Interviewer: The target is a bacterial four helix bundle protein: MIFPSDERYALSDQLKRSANAIIANIAESHGRYAYKDKVRVLYIARGEIVETRSHLAVAYGRDYIKQSTFTDLNRRYTMLTQSLNLYIKNLQSK

The starting binder is: EEEEELEEVLEEARRLQRRFEEELAEIEEDDDDDDEDEEEKEKLRENLALLPEIIKQAAEIFLEIYRFVSQ

The two are predicted to dock like this:
Amino acid sequence: MIFPSDERYALSDQLKRSANAIIANIAESHGRYAYKDKVRVLYIARGEIVETRSHLAVAYGRDYIKQSTFTDLNRRYTMLTQSLNLYIKNLQSK
Amino acid sequence: EEEEELEEVLEEARRLQRRFEEELAEIEEDDDDDDEDEEEKEKLRENLALLPEIIKQAAEIFLEIYRFVSQ
Repeated sequence: MIFPSDERYALSDQLKRSANAIIANIAESHGRYAYKDKVRVLYIARGEIVETRSHLAVAYGRDYIKQSTFTDLNRRYTMLTQSLNLYIKNLQSK
Repeated sequence: EEEEELEEVLEEARRLQRRFEEELAEIEEDDDDDDEDEEEKEKLRENLALLPEIIKQAAEIFLEIYRFVSQ
């Protein structure tokens, strides 16, 4: 299934933007000195994961992507969130 | 155009992985018994060990998404 022209570009741009923002915010958090600042930026990265999963759900609901693809990407983002949560927890433990 | 955008993101992810791995190696080289905060050094090592894997996961998922929206 391919994306329809107008809706394809809007959703495609949203997916690319939010998925890339995850990486950018992780990198920015590492560059922050204070652990509280690192955690704040990592929360932004988690928010971008949620946004990306929302866009994937819309794409799946519109039959732009297969169920197997949606399920796999969702699972991988769950695993990424778990890794981020562990990292955040470690930063917050004095 | 879009291929250049993808390449820039992948190159950034690789550069971040190398940077995190280098920082982890620097901590392992600087293993000094004089430091009374050994517990804090161990937490730092654990945190830096997580970052390369986190960036790898994020980049791999991004690549897969990019393929689907670009086909």

All structures and binding outcomes here are computed predictions, not measurements.

Are V9N and I61S expected to increase the binder's affinity?

Designer: No, little change is expected. Asn9 adds a hydrogen bond to target Asn20, while the smaller Ser61 keeps target Tyr77 but loses Arg76, which binder Glu64 picks up. Gains and losses may cancel. The starting design remains the incumbent, our best so far.

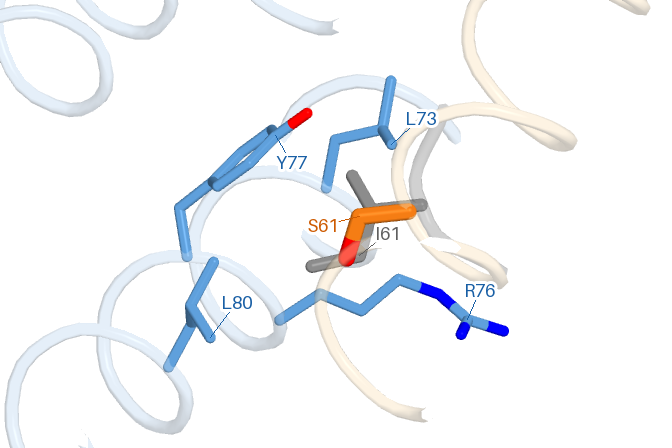
I61S near target Arg76 and Tyr77, with the old side chain gray, the new one orange and target residues blue. Here and below, any dashes link polar atoms that lie close in one sampled model; the description keeps to bonds found in a majority of the models.

Interviewer: Say whether E23L with Q57S hurts or helps.

Designer: It hurts predicted binding badly, so neither is kept. Binder Glu23 hydrogen-bonds to target His30, and binder Gln57 to target Ser83 and the Leu80 backbone. Losing those bonds may be responsible, but the mutant cannot be placed reliably on the target, so its contacts are unknown.

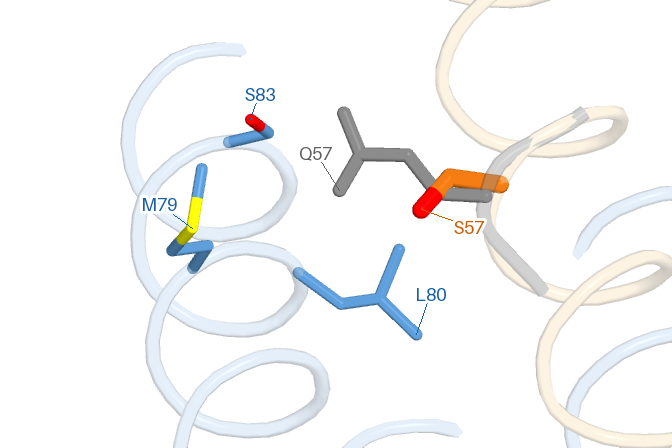
Q57S beside target Met79, Leu80 and Ser83.

Interviewer: Tell me whether E60P with I61L affects binding.

Designer: It seems to: predicted binding weakens, and the incumbent stays. Leu61 touches target Arg76 and Tyr77 just as isoleucine does, and position 60 only grazes that arginine either way. Proline lacks the backbone hydrogen that a helix needs for bonding, so it may disturb the binder's second helix.

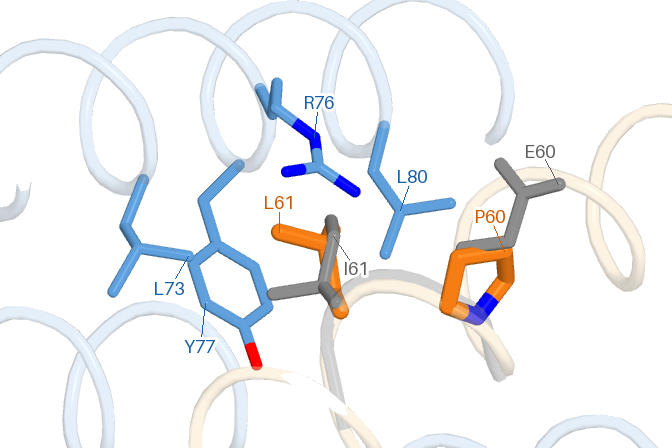
E60P and I61L near target Arg76 and Tyr77.

Interviewer: So if I introduce Q57I and A59L, does binding go down?

Designer: No, it is predicted to hold steady. Ile57 gives up glutamine's hydrogen bonds but still rests against target Leu80, while Leu59 reaches target Ile23, which alanine hardly meets. Either those bonds matter little or the added nonpolar contact compensates. Neither mutation is kept.

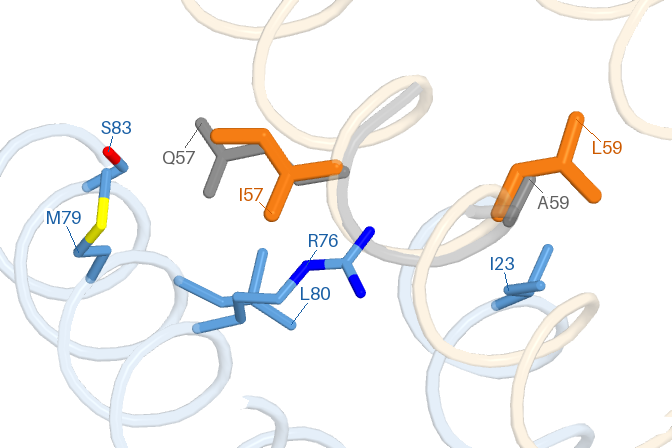
Q57I and A59L with target Ile23, Leu80 and Ser83.

Interviewer: Should K43N with A59I raise affinity?

Designer: No, it is expected to stay about level, leaving the incumbent in place. Asn43, like lysine, only skims target Lys94. Ile59 settles against target Ile23, so two larger side chains at 59 now make that contact without evident benefit.

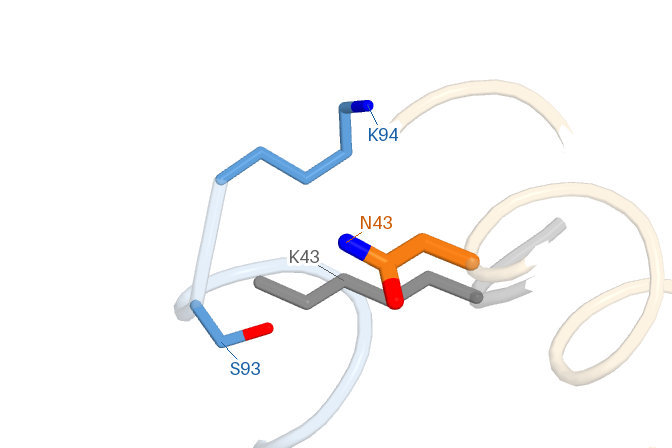
K43N near target Ser93 and Lys94.

Interviewer: Do L48I and S70H hurt or help?

Designer: Neither, by prediction, and they are set aside. Position 48 loses a faint contact with target His30, while His70 forms a hydrogen bond to target Lys16 that serine lacks. An extra bond at the binder's tip may add little because water competes for it.

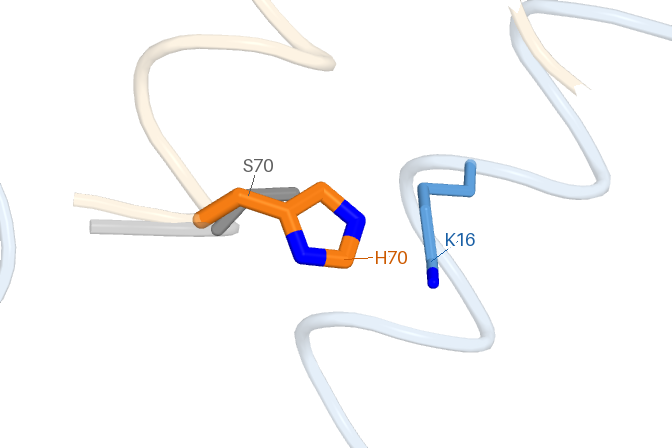
S70H beside target Lys16.

Interviewer: Does A58Y with E60Y affect binding?

Designer: It seems to: predicted binding weakens sharply, so both are dropped. The mutant has no dependable bound structure to inspect. However, binder Ala58 faces target Ile22, Ile23 and Leu80, where I suspect a tyrosine ring has no room. Tyr60, replacing a glutamate near target Arg76, could also contribute.

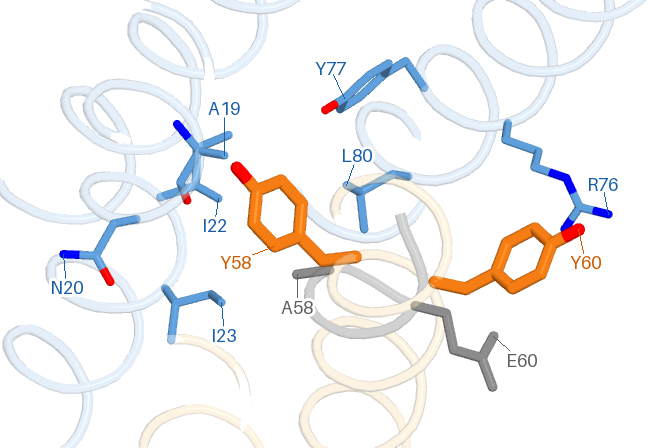
A58Y and E60Y with target Ile22, Ile23, Arg76 and Leu80.

Interviewer: If I introduce E12F and F62Y, does binding go down?

Designer: No, predicted binding goes up, and this becomes the incumbent. Glu12, on the binder's first helix, has no lasting contact, whereas Phe12 lies against target Ile23 and Ala27. Tyr62 keeps phenylalanine's contacts with target Lys16, Ala19 and Asn20. Covering a nonpolar patch with the Phe12 ring is the likelier explanation, although this step doesn't separate the mutations.

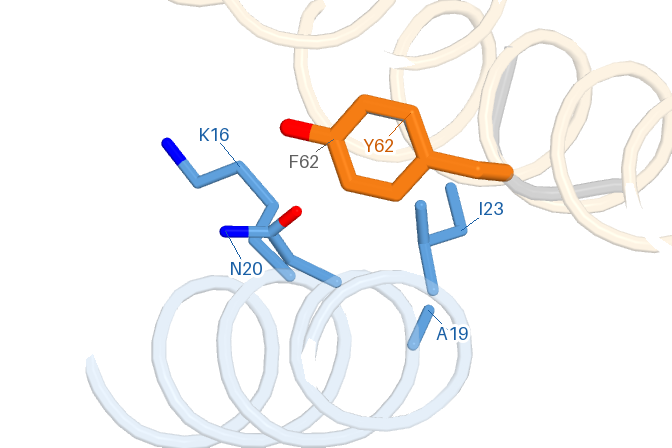
F62Y with target Lys16, Ala19, Asn20 and Ile23.

Interviewer: Are L16I and V69A expected to increase affinity?

Designer: No, a decrease is expected, so the incumbent stands. Binder Ile16 retains leucine's contact with target Ala27. Ala69 still meets target Ser12 and Lys16, and its backbone gains a hydrogen bond to that serine, but it no longer reaches target Leu15. Binder Val9 also loses target Asn20. The lost packing may outweigh the new contacts.

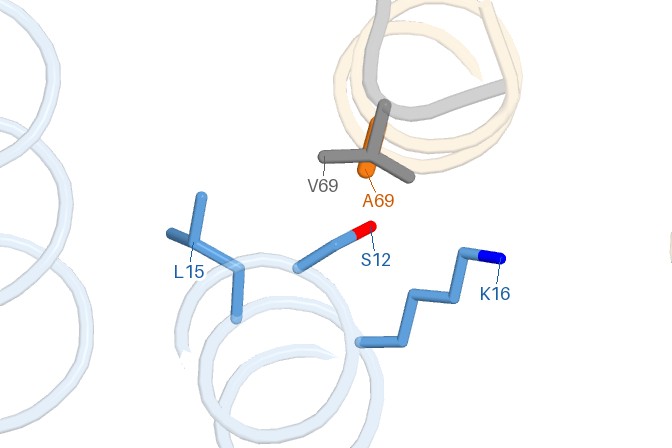
V69A beside target Ser12, Leu15 and Lys16.

Interviewer: Say whether E2N with L51A hurts or helps.

Designer: It hurts greatly in the prediction, and both are discarded. Position 2 loses only a marginal contact with target Lys16. Ala51 still touches target His30 and Tyr87, but offers those rings much less surface than leucine, and binder Glu23 loses its hydrogen bond to that histidine. I infer that alanine underfills the site.

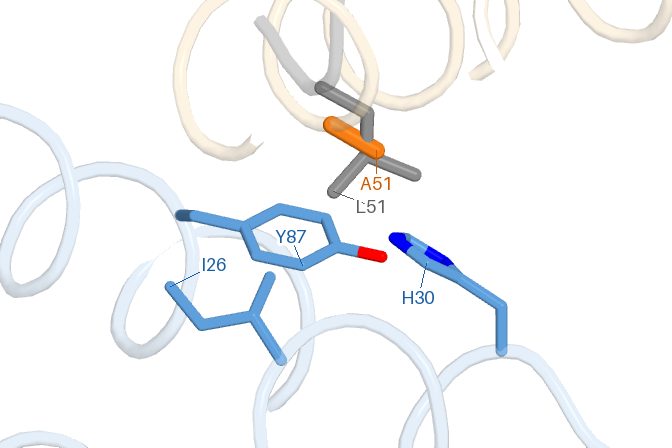
L51A among target Ile26, His30 and Tyr87.

Interviewer: Tell me whether L16Q with I61L affects binding.

Designer: It seems to: predicted binding improves, giving a new incumbent. Direct contacts don't explain it, since binder Gln16 still meets target Ala27, and Leu61 keeps target Arg76, Tyr77 and Leu80. Elsewhere, binder Glu5 gains a salt bridge to target Lys16, while binder Ile54 and Ile55 gain target Ile26 and Ile23, respectively. The helices may sit more snugly. With I61L present here too, proline looks the likelier cause of the earlier E60P and I61L loss.

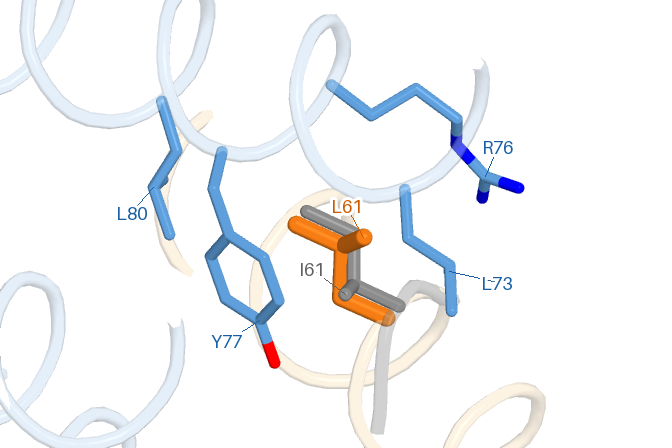
I61L with target Arg76, Tyr77 and Leu80.

Interviewer: So if I introduce L51F and V69N, does binding go down?

Designer: Yes, it is predicted to drop steeply, and neither is kept. Phe51 adds target Ile26 to His30 and Tyr87, but polar Asn69 loses target Leu15 and Lys16, retaining only Ser12. The binder's Glu5 salt bridge disappears, and its Phe12 leaves target Ile23. Crowding at 51, lost nonpolar packing at 69, or both could be responsible.

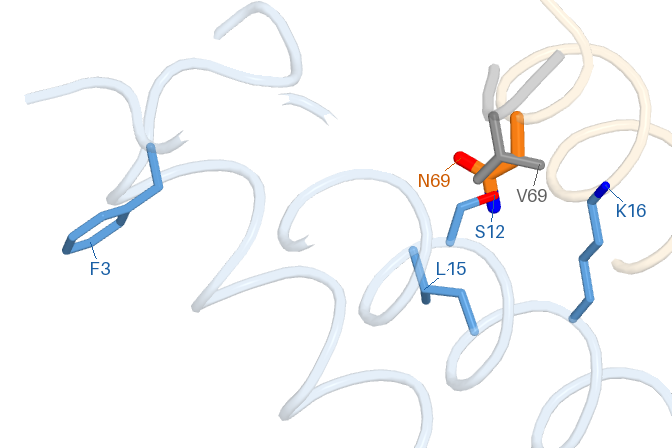
V69N near target Ser12, Leu15 and Lys16.

Interviewer: Would you expect K43E and E46R to increase affinity?

Designer: No, no real change is expected, so the incumbent stays. Position 43 trades a hydrogen bond to the backbone of target Ser93 for contact with neighboring Lys94. Position 46 only brushes target Asn90 with either charge. This edge of the interface appears tolerant.

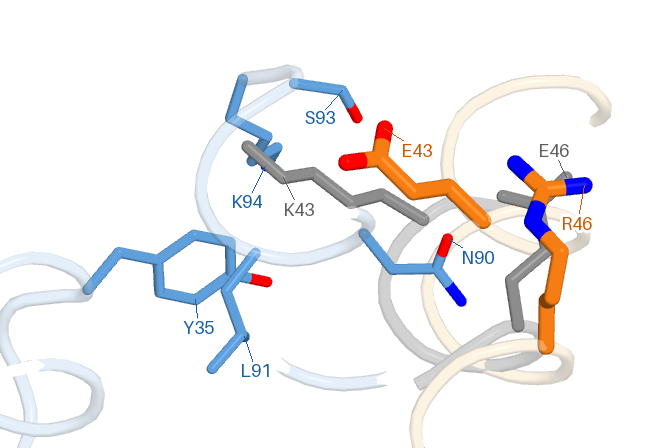
K43E and E46R near target Asn90, Ser93 and Lys94.

Interviewer: Do L50F and S70T hurt or help?

Designer: They help predicted binding, and both join the incumbent. Phe50 keeps leucine's contacts with target Leu86 and Tyr87 and extends to Asn90. Binder Asn47 leaves that tyrosine and gains a hydrogen bond to target Tyr35. Neither serine nor threonine at 70 holds a steady contact, so the broader ring at 50 is the more plausible contributor.

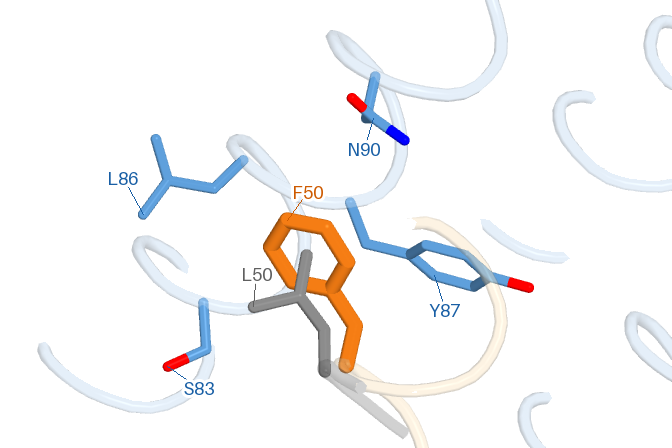
L50F beside target Leu86, Tyr87 and Asn90.

Interviewer: Does E46R with Q57S affect binding?

Designer: It doesn't appear to in the prediction, and neither is adopted. Arg46 remains at the fringe of target Asn90. In this incumbent, Gln57 only grazes target Met79, Leu80 and Ser83, so serine, still near Leu80, has little to lose. That casts suspicion on E23L in the earlier Q57S pairing, although Gln57 has hydrogen bonds to lose in that setting.

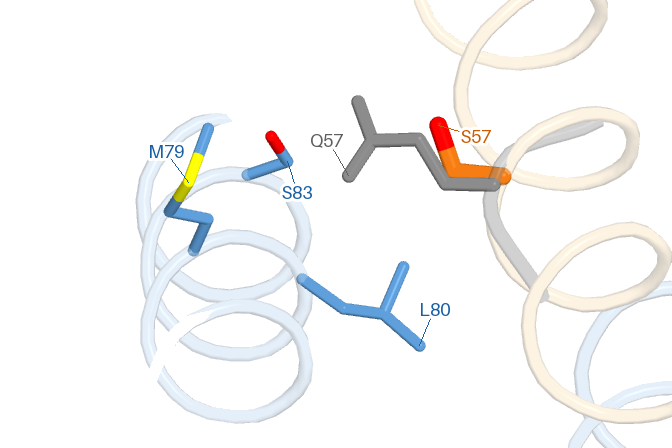
Q57S near target Met79, Leu80 and Ser83.

Interviewer: If I introduce E2L and F50L, does binding go down?

Designer: Yes, predicted binding drops, so the incumbent holds. Leu50 loses target Asn90, and binder Asn47 returns to target Tyr87, giving up Tyr35 and Leu91. This reversal supports phenylalanine at 50, though position 2 also loses its slight contact with target Lys16.

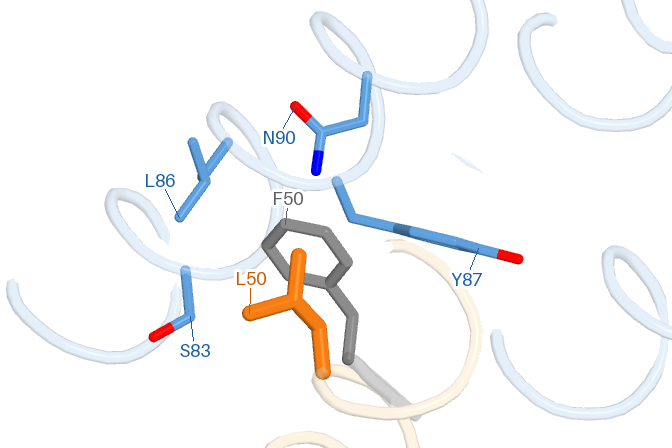
F50L beside target Leu86, Tyr87 and Asn90.

Interviewer: Are E46R and Y66F expected to increase affinity?

Designer: No, it is expected to stay much the same, and they aren't kept. Arg46 again hardly engages target Asn90. Phe66 lies against target Lys16 as tyrosine does, suggesting that the ring makes this contact and the hydroxyl is dispensable.

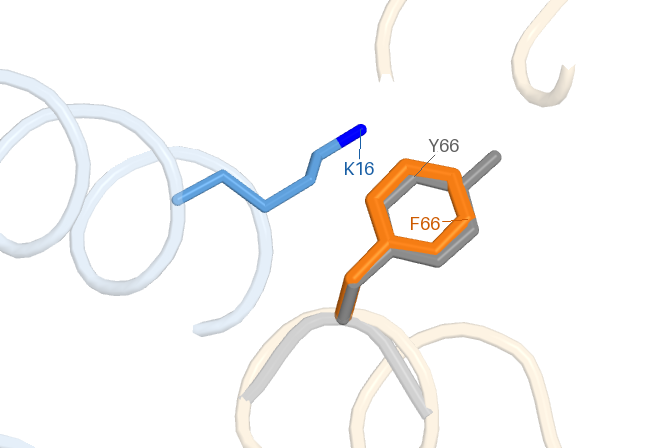
Y66F beside target Lys16.

Interviewer: Which design is best overall?

Designer: The one carrying E12F, L16Q, L50F, I61L, F62Y and S70T. It is predicted to bind far better than the start, with a confidently modelled interface: EEEEELEEVLEFARRQQRRFEEELAEIEEDDDDDDEDEEEKEKLRENLAFLPEIIKQAAELYLEIYRFVTQ

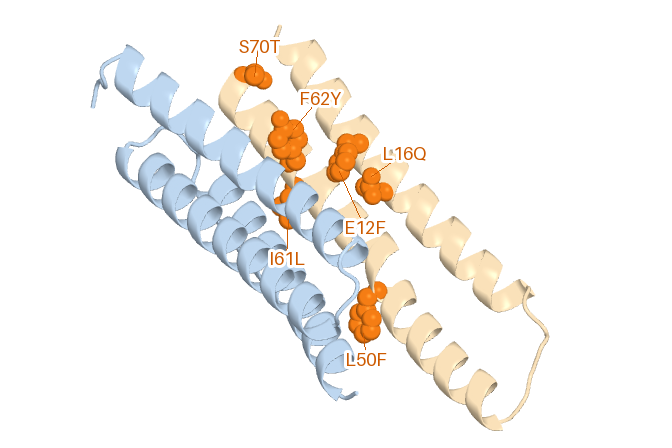
The final complex, with the target pale blue, the binder pale orange and side chains that differ from the start as orange spheres.

Interviewer: What does this target want from a binder?

Designer: The predictions favor a long, mostly nonpolar face across two helices, though paired mutations leave individual credit uncertain. Aromatic rings suit binder position 12, over target Ile23 and Ala27, and position 50, over target Leu86, Tyr87 and Asn90. Leucine suits 51, against target His30 and Tyr87, and 61, against target Arg76, Tyr77 and Leu80. Valine at 69 reaches target Leu15, and either phenylalanine or tyrosine at 62 and 66 covers target Lys16. Binder Ile54, Ile55, Ile65 and Phe68 supply further packing, untested by mutation.

Around that face, the favored design has polar links from binder Glu5 to target Lys16, binder Glu23 to target His30, and binder Asn47 to target Tyr35 and Asn90. Positions 43 and 46 seem permissive. The predictions caution against proline within the second helix, a bulky ring at 58, alanine or phenylalanine at 51, alanine or asparagine at 69, and probably leucine at 23.